Side-chain replacements in a minibinder against a Kitasatospora SsgA family regulator

The target is an SsgA family sporulation and cell division regulator from Kitasatospora.

Target sequence: MRFLDLPDEGVRIDARVPMDLACGLGLEVRLQVGLAYRADDPMVLRLTFDMAGPADEAPVTWVISRELLLDGLDAPTGEGDVHVRPDGTDPDVLRIILRAPTGTAELRAPAPAVHAVLLRSDRLVPFGEEFSAESLERELALLLQSTEG

Starting binder sequence: MSREERKTQRDQYESAYVEMFKRLAKKYGREEAIRMLLEYYERMKEYYREELGINPEELLADVLELIAEVIEAEQ

A model of the two together, with the target as the first chain:
Amino acid sequence: MRFLDLPDEGVRIDARVPMDLACGLGLEVRLQVGLAYRADDPMVLRLTFDMAGPADEAPVTWVISRELLLDGLDAPTGEGDVHVRPDGTDPDVLRIILRAPTGTAELRAPAPAVHAVLLRSDRLVPFGEEFSAESLERELALLLQSTEG
Amino acid sequence: MSREERKTQRDQYESAYVEMFKRLAKKYGREEAIRMLLEYYERMKEYYREELGINPEELLADVLELIAEVIEAEQ
């Protein structure tokens, strides 16, 4: 096993998915949400919001369990700050509910697009293999690389 | 929405660890689940520190406390 088997540039996904953010009073705002996955942070997927505002403000980022997001495609899933569920009426809509000290945000996402990102992430690190012995062997091989070929 | 986000991000990782503990414990048992998560944490801790600005020792302490609470609630 070689250190070059884990190149940063070949082991990430960056997708942009249009979603509707619920604003209260029945109003929705369409925005582009970044969905990012990195093989070197395999347990989680990142959602990043490009909010309209001052150009020097940092975008909002949420870290979500990848498996929670996958399970939420089929049934209400989550506890605490992140809840993911099917719309219940429209099978093409996934609802992502994010609770922060500043308030609750609800995103309505195209379920097929989110699923596609998860399938792409599965090709990088298969679900269930985030903790595998093969991952441990890869890390050990990197540590021993200077003495063994 | 800046300084509070980093603290919130640590909470989000804590939740992900607890969620995975429940899944791994169901499949492999509690002792093995904890061992697997600790090994994963060891691989990830410098990433948390260097790239995310999260104190990994504080993260682990909070995760272990939450896992202990989950175990206590099941008794």
């Amino acid at each position: 096993m070689r250190f070059l088997d884990l190149p940063d540039e070949g082991v990430r996904i960056d997708a942009r998915v249009p979603m509707d953010l619920a604003c209260g009073l029945g109003l929705e705002v369409r925005l582009q949400v970044g969905l990012a996955y990195r093989a070197d942070d395999p347990m989680v997927l990142r959602l990043t919001f490009d909010m309209a505002g001052p150009a020097d403000e940092a975008p909002v980022t949420w870290v979500i369990s990848r498996e929670l997001l996958l399970d939420g495609l089929d049934a209400p899933t989550g506890e605490g700050d992140v809840h993911v569920r099917p719309d219940g009426t429209d099978p093409d809509v996934l609802r992502i509910i994010l609770r922060a000290p500043t308030g609750t945000a609800e995103l309505r996402a195209p379920a097929p697009a989110v699923h596609a990102v998860l399938l792409r992430s599965d090709r990088l690190v298969p679900f269930g293999e985030e903790f595998s012995a093969e991952s441990l062997e890869r890390e050990l091989a990197l540590l021993l690389q200077s003495t063994e070929g | 929405m800046s300084r509070e986000e980093r603290k919130t991000q640590r909470d989000q990782y804590e939740s992900a660890y607890v969620e995975m503990f429940k899944r791994l414990a169901k499949k492999y048992g509690r002792e093995e689940a904890i061992r697997m998560l600790l090994e994963y944490y060891e691989r990830m801790k410098e990433y948390y520190r260097e790239e995310l600005g999260i104190n990994p020792e504080e993260l682990l302490a909070d995760v272990l406390e939450l896992i202990a609470e989950v175990i206590e609630a099941e008794q």

Every structure and outcome here reflects how a predictive model sees the interface, and none is a laboratory measurement.

The first variant is L37F/R43L, in binder helix 2. Leu37 rests against target Phe131, while Arg43 hydrogen bonds to the backbone of target Glu130 and touches Leu136. The variant is far inferior to the starting design by the score, and no reliable binding pose is predicted. Leucine cannot supply the hydrogen bond and phenylalanine may crowd the target, but the two effects cannot be separated.

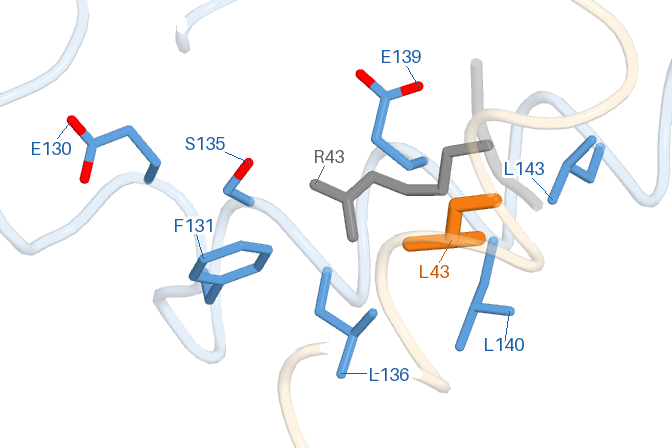
R43L near target Glu130, Phe131 and Leu136, with the old side chain gray, the new one orange and target residues blue. Only one of the repeated predictions is pictured each time, with dashes for its possible hydrogen bonds; the description keeps to bonds found in a majority of the models.

Q12V/R43F replaces Arg43 again, along with Gln12 in helix 1, which contacts target Trp62 and Val63 and hydrogen bonds to the Val63 backbone. By the score it is greatly inferior, with no dependable pose. Both replacements remove hydrogen bonds to the target backbone, which may account for the drop.

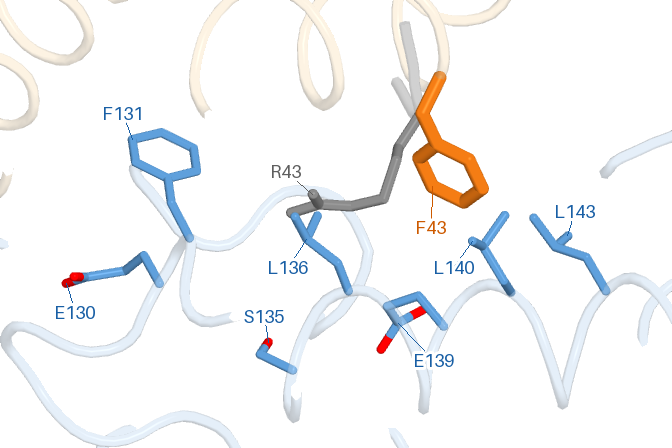
R43F near target Glu130, Phe131 and Leu136.

M36I/L37A alters two helix 2 residues that lie against target Phe131. This variant also scores as far inferior and cannot be placed with confidence. The shorter side chains probably cover the aromatic ring less well.

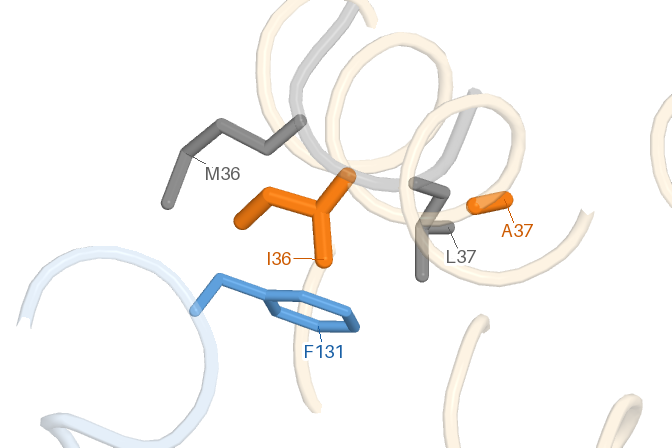
M36I/L37A beside target Phe131.

E19K reverses the charge of a helix 1 residue that only grazes target Ser65. It is superior by the score and becomes the template, the design on which further replacements are made. Lys19 contacts target Glu67 and Leu68 and forms a salt bridge with Asp71, so a positive charge appears to suit this acidic helix. The pose also shifts: binder Glu4 reaches target Pro101 and binder Thr8 reaches Trp62 and Asp81, while binder Gln12 gives up Trp62 and its hydrogen bond to Val63.

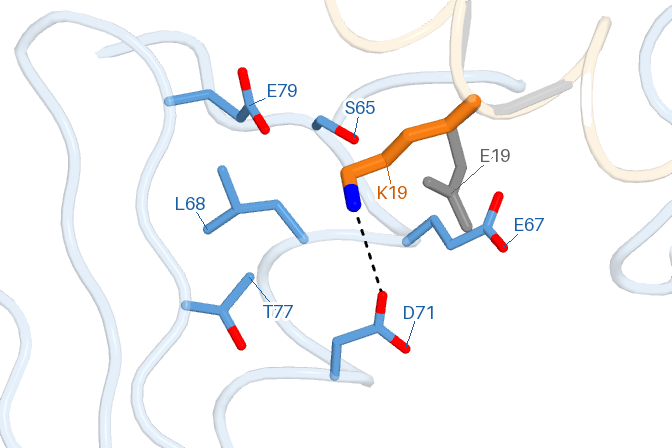
E19K near target Ser65, Glu67, Leu68 and Asp71, with the old binder overlaid on the new pose.

Q12R/A16R changes two residues a turn apart in helix 1. Gln12 now lies against target Val63, Ile64 and Val82 and hydrogen bonds to the backbones of Ser65 and Glu79; Ala16 touches target Met43. The score rates the variant far inferior to the template, and its pose is uncertain. Two long, charged side chains may not fit where the helix approaches the target so closely.

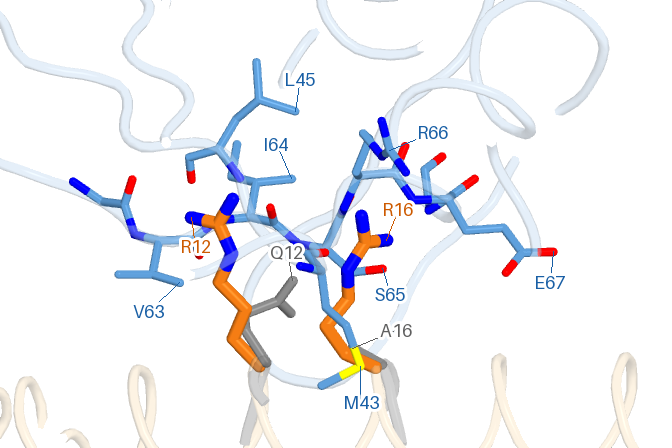
Q12R/A16R overlaid on the template's pose, near target Met43 and Trp62 through Leu68.

Y13L replaces a helix 1 tyrosine that hydrogen bonds to target Asp41 and Arg46 and contacts Asp41, Val44 and Val63. This single replacement is far inferior by the score and leaves no credible pose. Leucine has neither the ring nor the hydroxyl, suggesting that hydrophobicity alone is insufficient here.

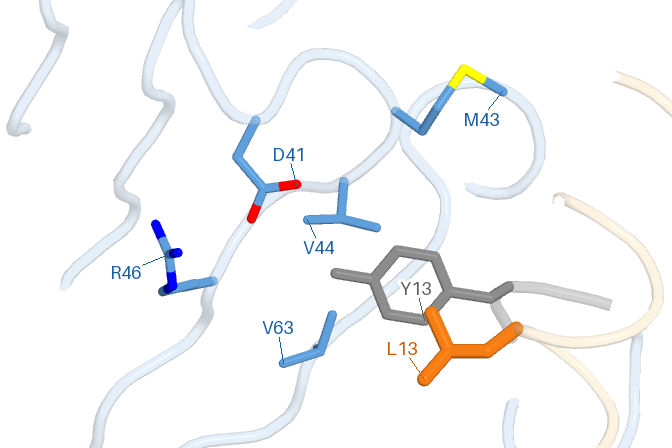
Y13L near target Asp41, Val44, Arg46 and Val63.

Y13F/Y40F removes the hydroxyls of Tyr13 and of Tyr40, a helix 2 residue lying against target Pro42, Met43, Glu130 and Phe131. The result is greatly inferior by the score, again without a trustworthy pose. Loss of the Tyr13 hydrogen bonds is a plausible cause, although Y40F may contribute.

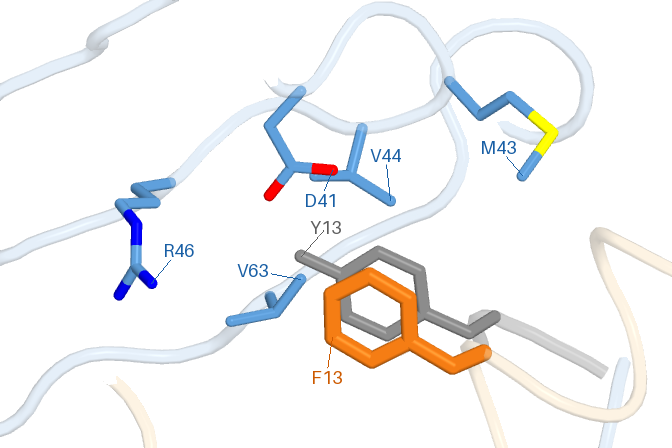
Y13F near target Asp41, Val44, Arg46 and Val63.

T8R/D11T lies early in helix 1, where Thr8 touches target Trp62 and hydrogen bonds to Asp81, and binder Asp11 sits close to that same acid. The variant is superior by the score and is adopted as the template. Arg8 lies against target Trp62 and Asp81, Thr11 only brushes Glu79 and Gly80, and binder Met36 loses contact with target Phe131. Adding a positive charge and removing a negative one probably suits this acidic patch, though neither replacement can be credited separately.

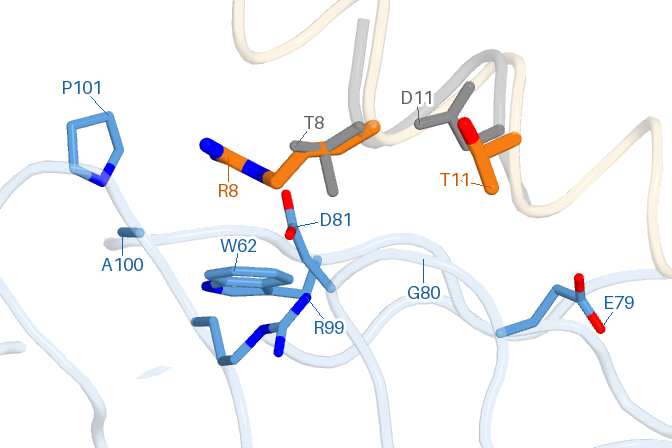
T8R/D11T near target Trp62, Glu79, Gly80 and Asp81.

Y13Q/R23Y replaces Tyr13, still hydrogen bonded to target Asp41 and Arg46, and Arg23, which forms a salt bridge from helix 1 to target Glu67. By the score it is far inferior, and no pose is well supported. Glutamine is polar but may not reproduce the reach and packing of tyrosine, and the salt bridge is forfeited too.

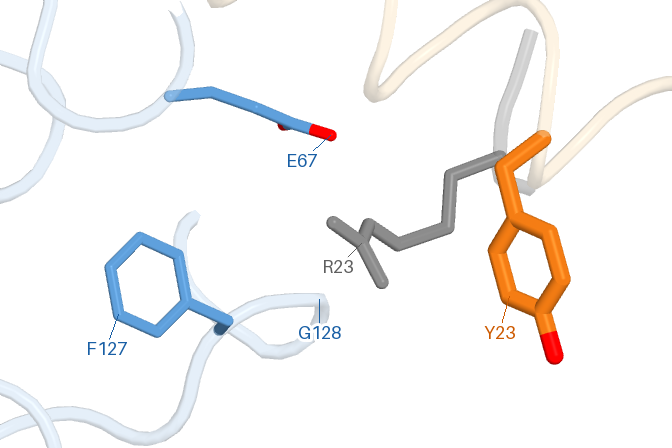
R23Y overlaid on the template's pose, near target Glu67, Phe127 and Gly128.

L37A/Y47A shortens two helix 2 residues: Leu37, against target Phe131, and Tyr47, which hydrogen bonds to target Asp41 and Arg46. It scores as greatly inferior and lacks a reliable pose. Alanine probably supplies too little of the packing or hydrogen bonding at one or both sites.

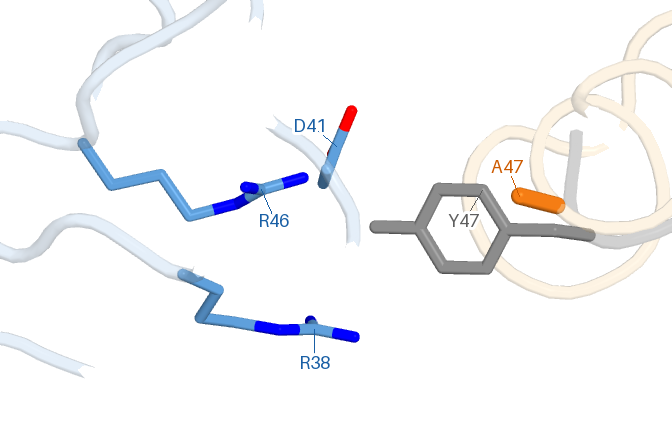
Y47A overlaid on the template's pose, near target Arg38, Asp41 and Arg46.

T11D/K19E restores two starting residues. In the template, Thr11 makes only marginal contact, whereas Lys19 touches target Glu67 and Leu68 and pairs with Asp71. The variant is inferior by the score. Asp11 finds no stable partner, and Glu19 sits near the like charge of target Glu79. Binder Arg8 and Gln12 also rearrange, leaving target Asp81 and Ser65 respectively for backbone hydrogen bonds to Thr61 and Val63. The outcome is consistent with an acidic surface that disfavors further acids.

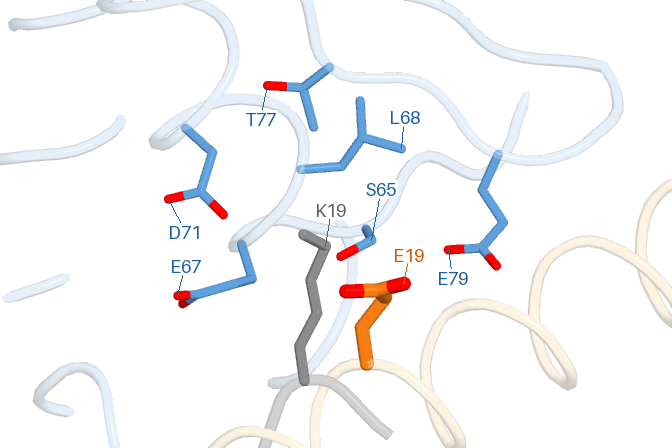
K19E near target Glu67, Leu68, Asp71 and Glu79.

Q12R, now alone, replaces the glutamine that hydrogen bonds to the backbones of target Ser65 and Glu79. It is comparable to the template by the score and is not carried forward. Arg12 contacts target Trp62 and Val63 and forms a salt bridge with Asp81, but binder Arg8 loses Trp62 and Asp81, so gains and losses may cancel. This tolerance points to A16R as the likelier problem in Q12R/A16R, although the template has since changed.

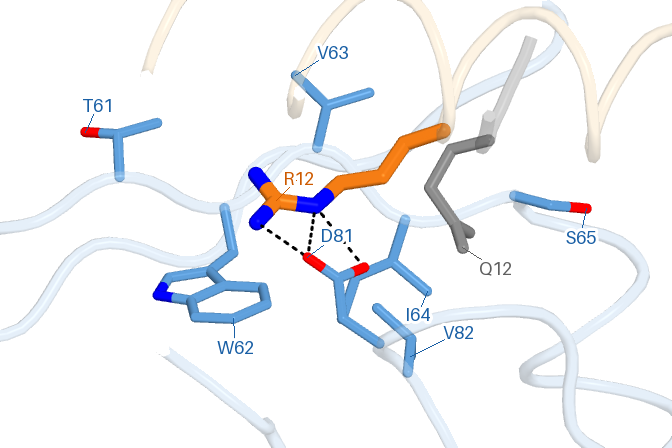
Q12R near target Trp62, Val63, Ser65 and Asp81.

E4K/L37P changes Glu4, which touches target Pro101 from the start of helix 1, and Leu37, against target Phe131. The score places it far inferior to the template, with no convincing pose. Proline is expected to disrupt helix 2, so little can be inferred about Lys4.

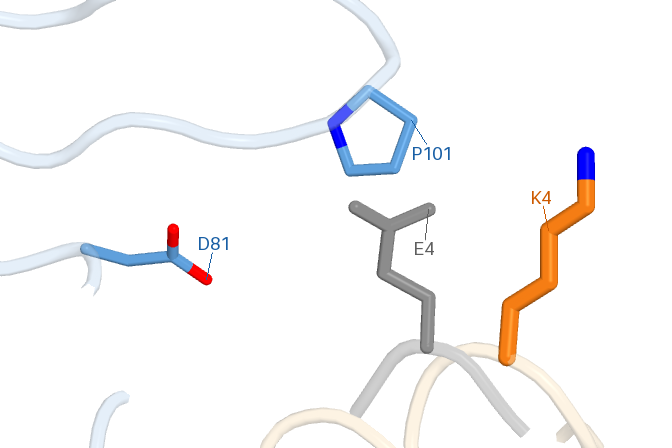
E4K near target Asp81 and Pro101.

A16G removes the methyl group that touches target Met43. The score is essentially unchanged, and the template is retained. Gly16 only skims target Met43 and Ser65, while binder Met36 regains target Phe131. The methyl contact appears dispensable.

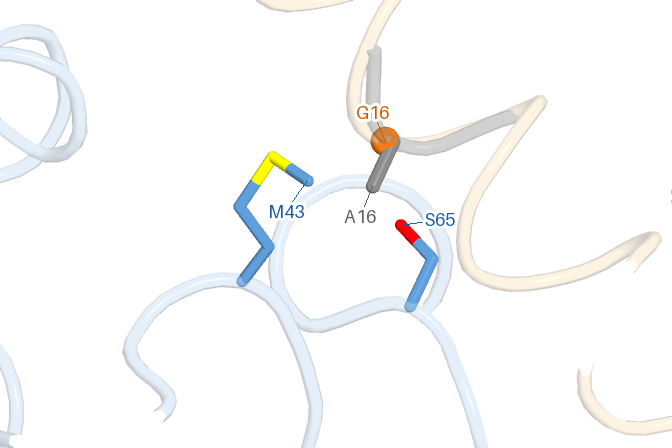
A16G near target Met43 and Ser65.

Y48F removes the hydroxyl from a helix 2 tyrosine that has only slight contact with target Met43. The variant is far inferior by the score. Phe48 makes no consistent target contact, binder Met20 gains target Met43, and binder Lys19 loses target Leu68. These small changes do not explain so large a drop.

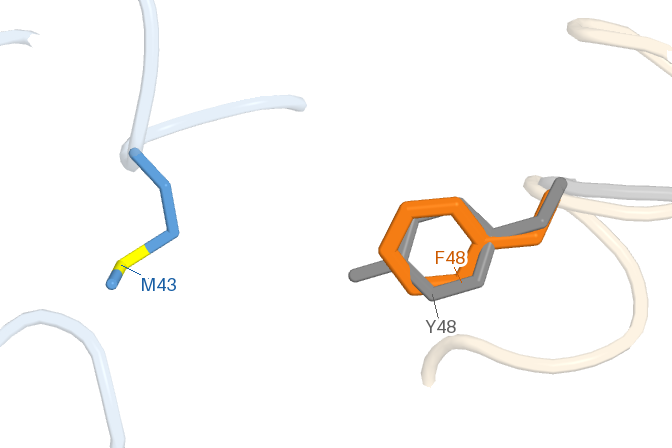
Y48F beside target Met43.

R23Y, on its own, replaces the arginine paired with target Glu67. By the score it is inferior. Tyr23 rests on target Gly128, which apparently does not compensate for the salt bridge. The drop is smaller than for Y13Q/R23Y on the same template, indicating that Y13Q adds a cost.

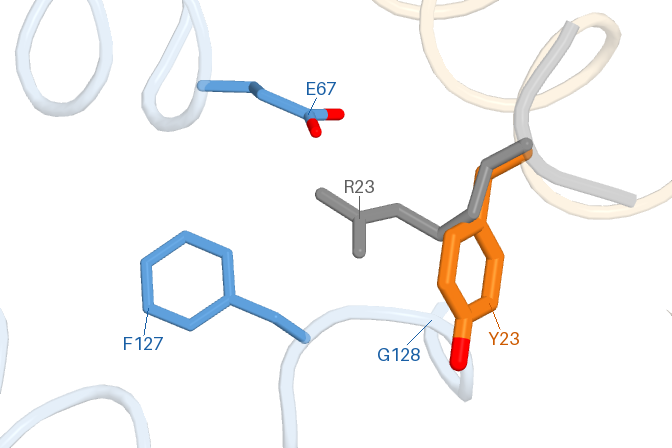
R23Y near target Glu67, Phe127 and Gly128.

M20A/L24Q changes two helix 1 residues that touch target Phe131; Met20 also contacts target Gly128 and Glu130. The variant is superior by the score and becomes the template. Both new residues still touch Phe131, and Gln24 hydrogen bonds to target Glu130 and the Gly128 backbone. Target Glu129 gains a salt bridge with binder Lys27 and a hydrogen bond with binder Tyr28. A smaller residue at 20 may let this loop settle against the polar Gln24, but neither replacement is tested alone.

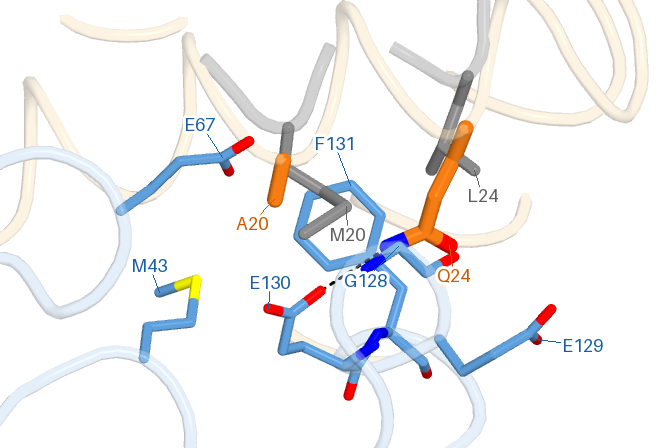
M20A/L24Q near target Gly128, Glu129, Glu130 and Phe131.

R23K/M44I replaces Arg23, which now touches target Phe127 and Gly128 as well as pairing with Glu67, and Met44, which lies against target Asp41 from helix 2. It is greatly inferior by the score. Lys23 keeps the salt bridge but loses Phe127, Ile44 only grazes target Asp40, and binder Tyr40 loses target Glu130. Reduced packing at either position may contribute, so keeping the charge does not suffice for this pair.

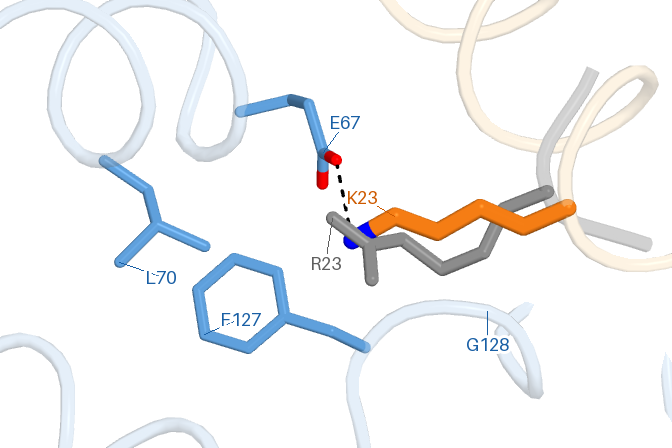
R23K near target Glu67, Leu70, Phe127 and Gly128.

The best design overall carries T8R/D11T/E19K/M20A/L24Q. It is far superior to the starting design by the score, and its interface is predicted with confidence.

Final binder sequence: MSREERKRQRTQYESAYVKAFKRQAKKYGREEAIRMLLEYYERMKEYYREELGINPEELLADVLELIAEVIEAEQ

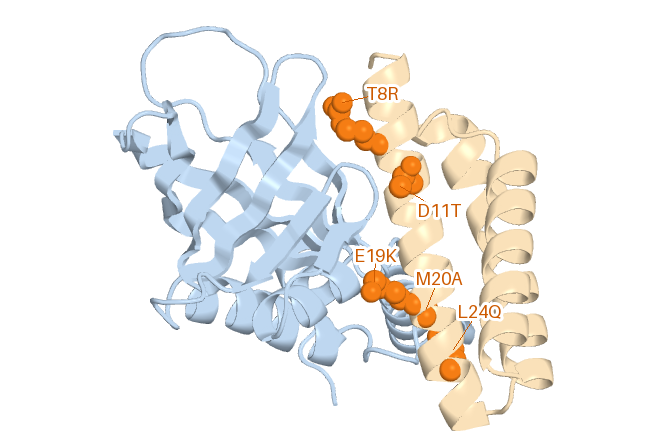
The final complex, with the target pale blue, the binder pale orange and side chains that differ from the start as orange spheres.

For this target, the predictions favor a binder whose helix 1 complements an acidic surface: Lys19 for target Asp71, Arg23 for target Glu67, and Arg8 with a neutral residue at 11 near target Asp81. They favor tyrosines at binder positions 13 and 47 to hydrogen bond with target Asp41 and Arg46, with clearer evidence for Tyr13. Target Phe131 is covered by binder Tyr17, Ala20, Met36, Leu37 and Tyr40, while the loop leading into it is met by polar binder residues Gln24, Lys27 and Tyr28. Binder Arg43, a hydrogen bond donor to the target backbone, and Met44 appear worth keeping, although they, like Leu37 and Tyr47, are replaced only in pairs. Binder position 12 accepts glutamine or arginine, and position 16 alanine or glycine.

The predictions disfavor an acid at binder position 19, tyrosine at 23, replacement of Tyr13 and probably a bulky residue at 16. They also disfavor removing the hydroxyl of binder Tyr48, even though that residue has little contact with the target.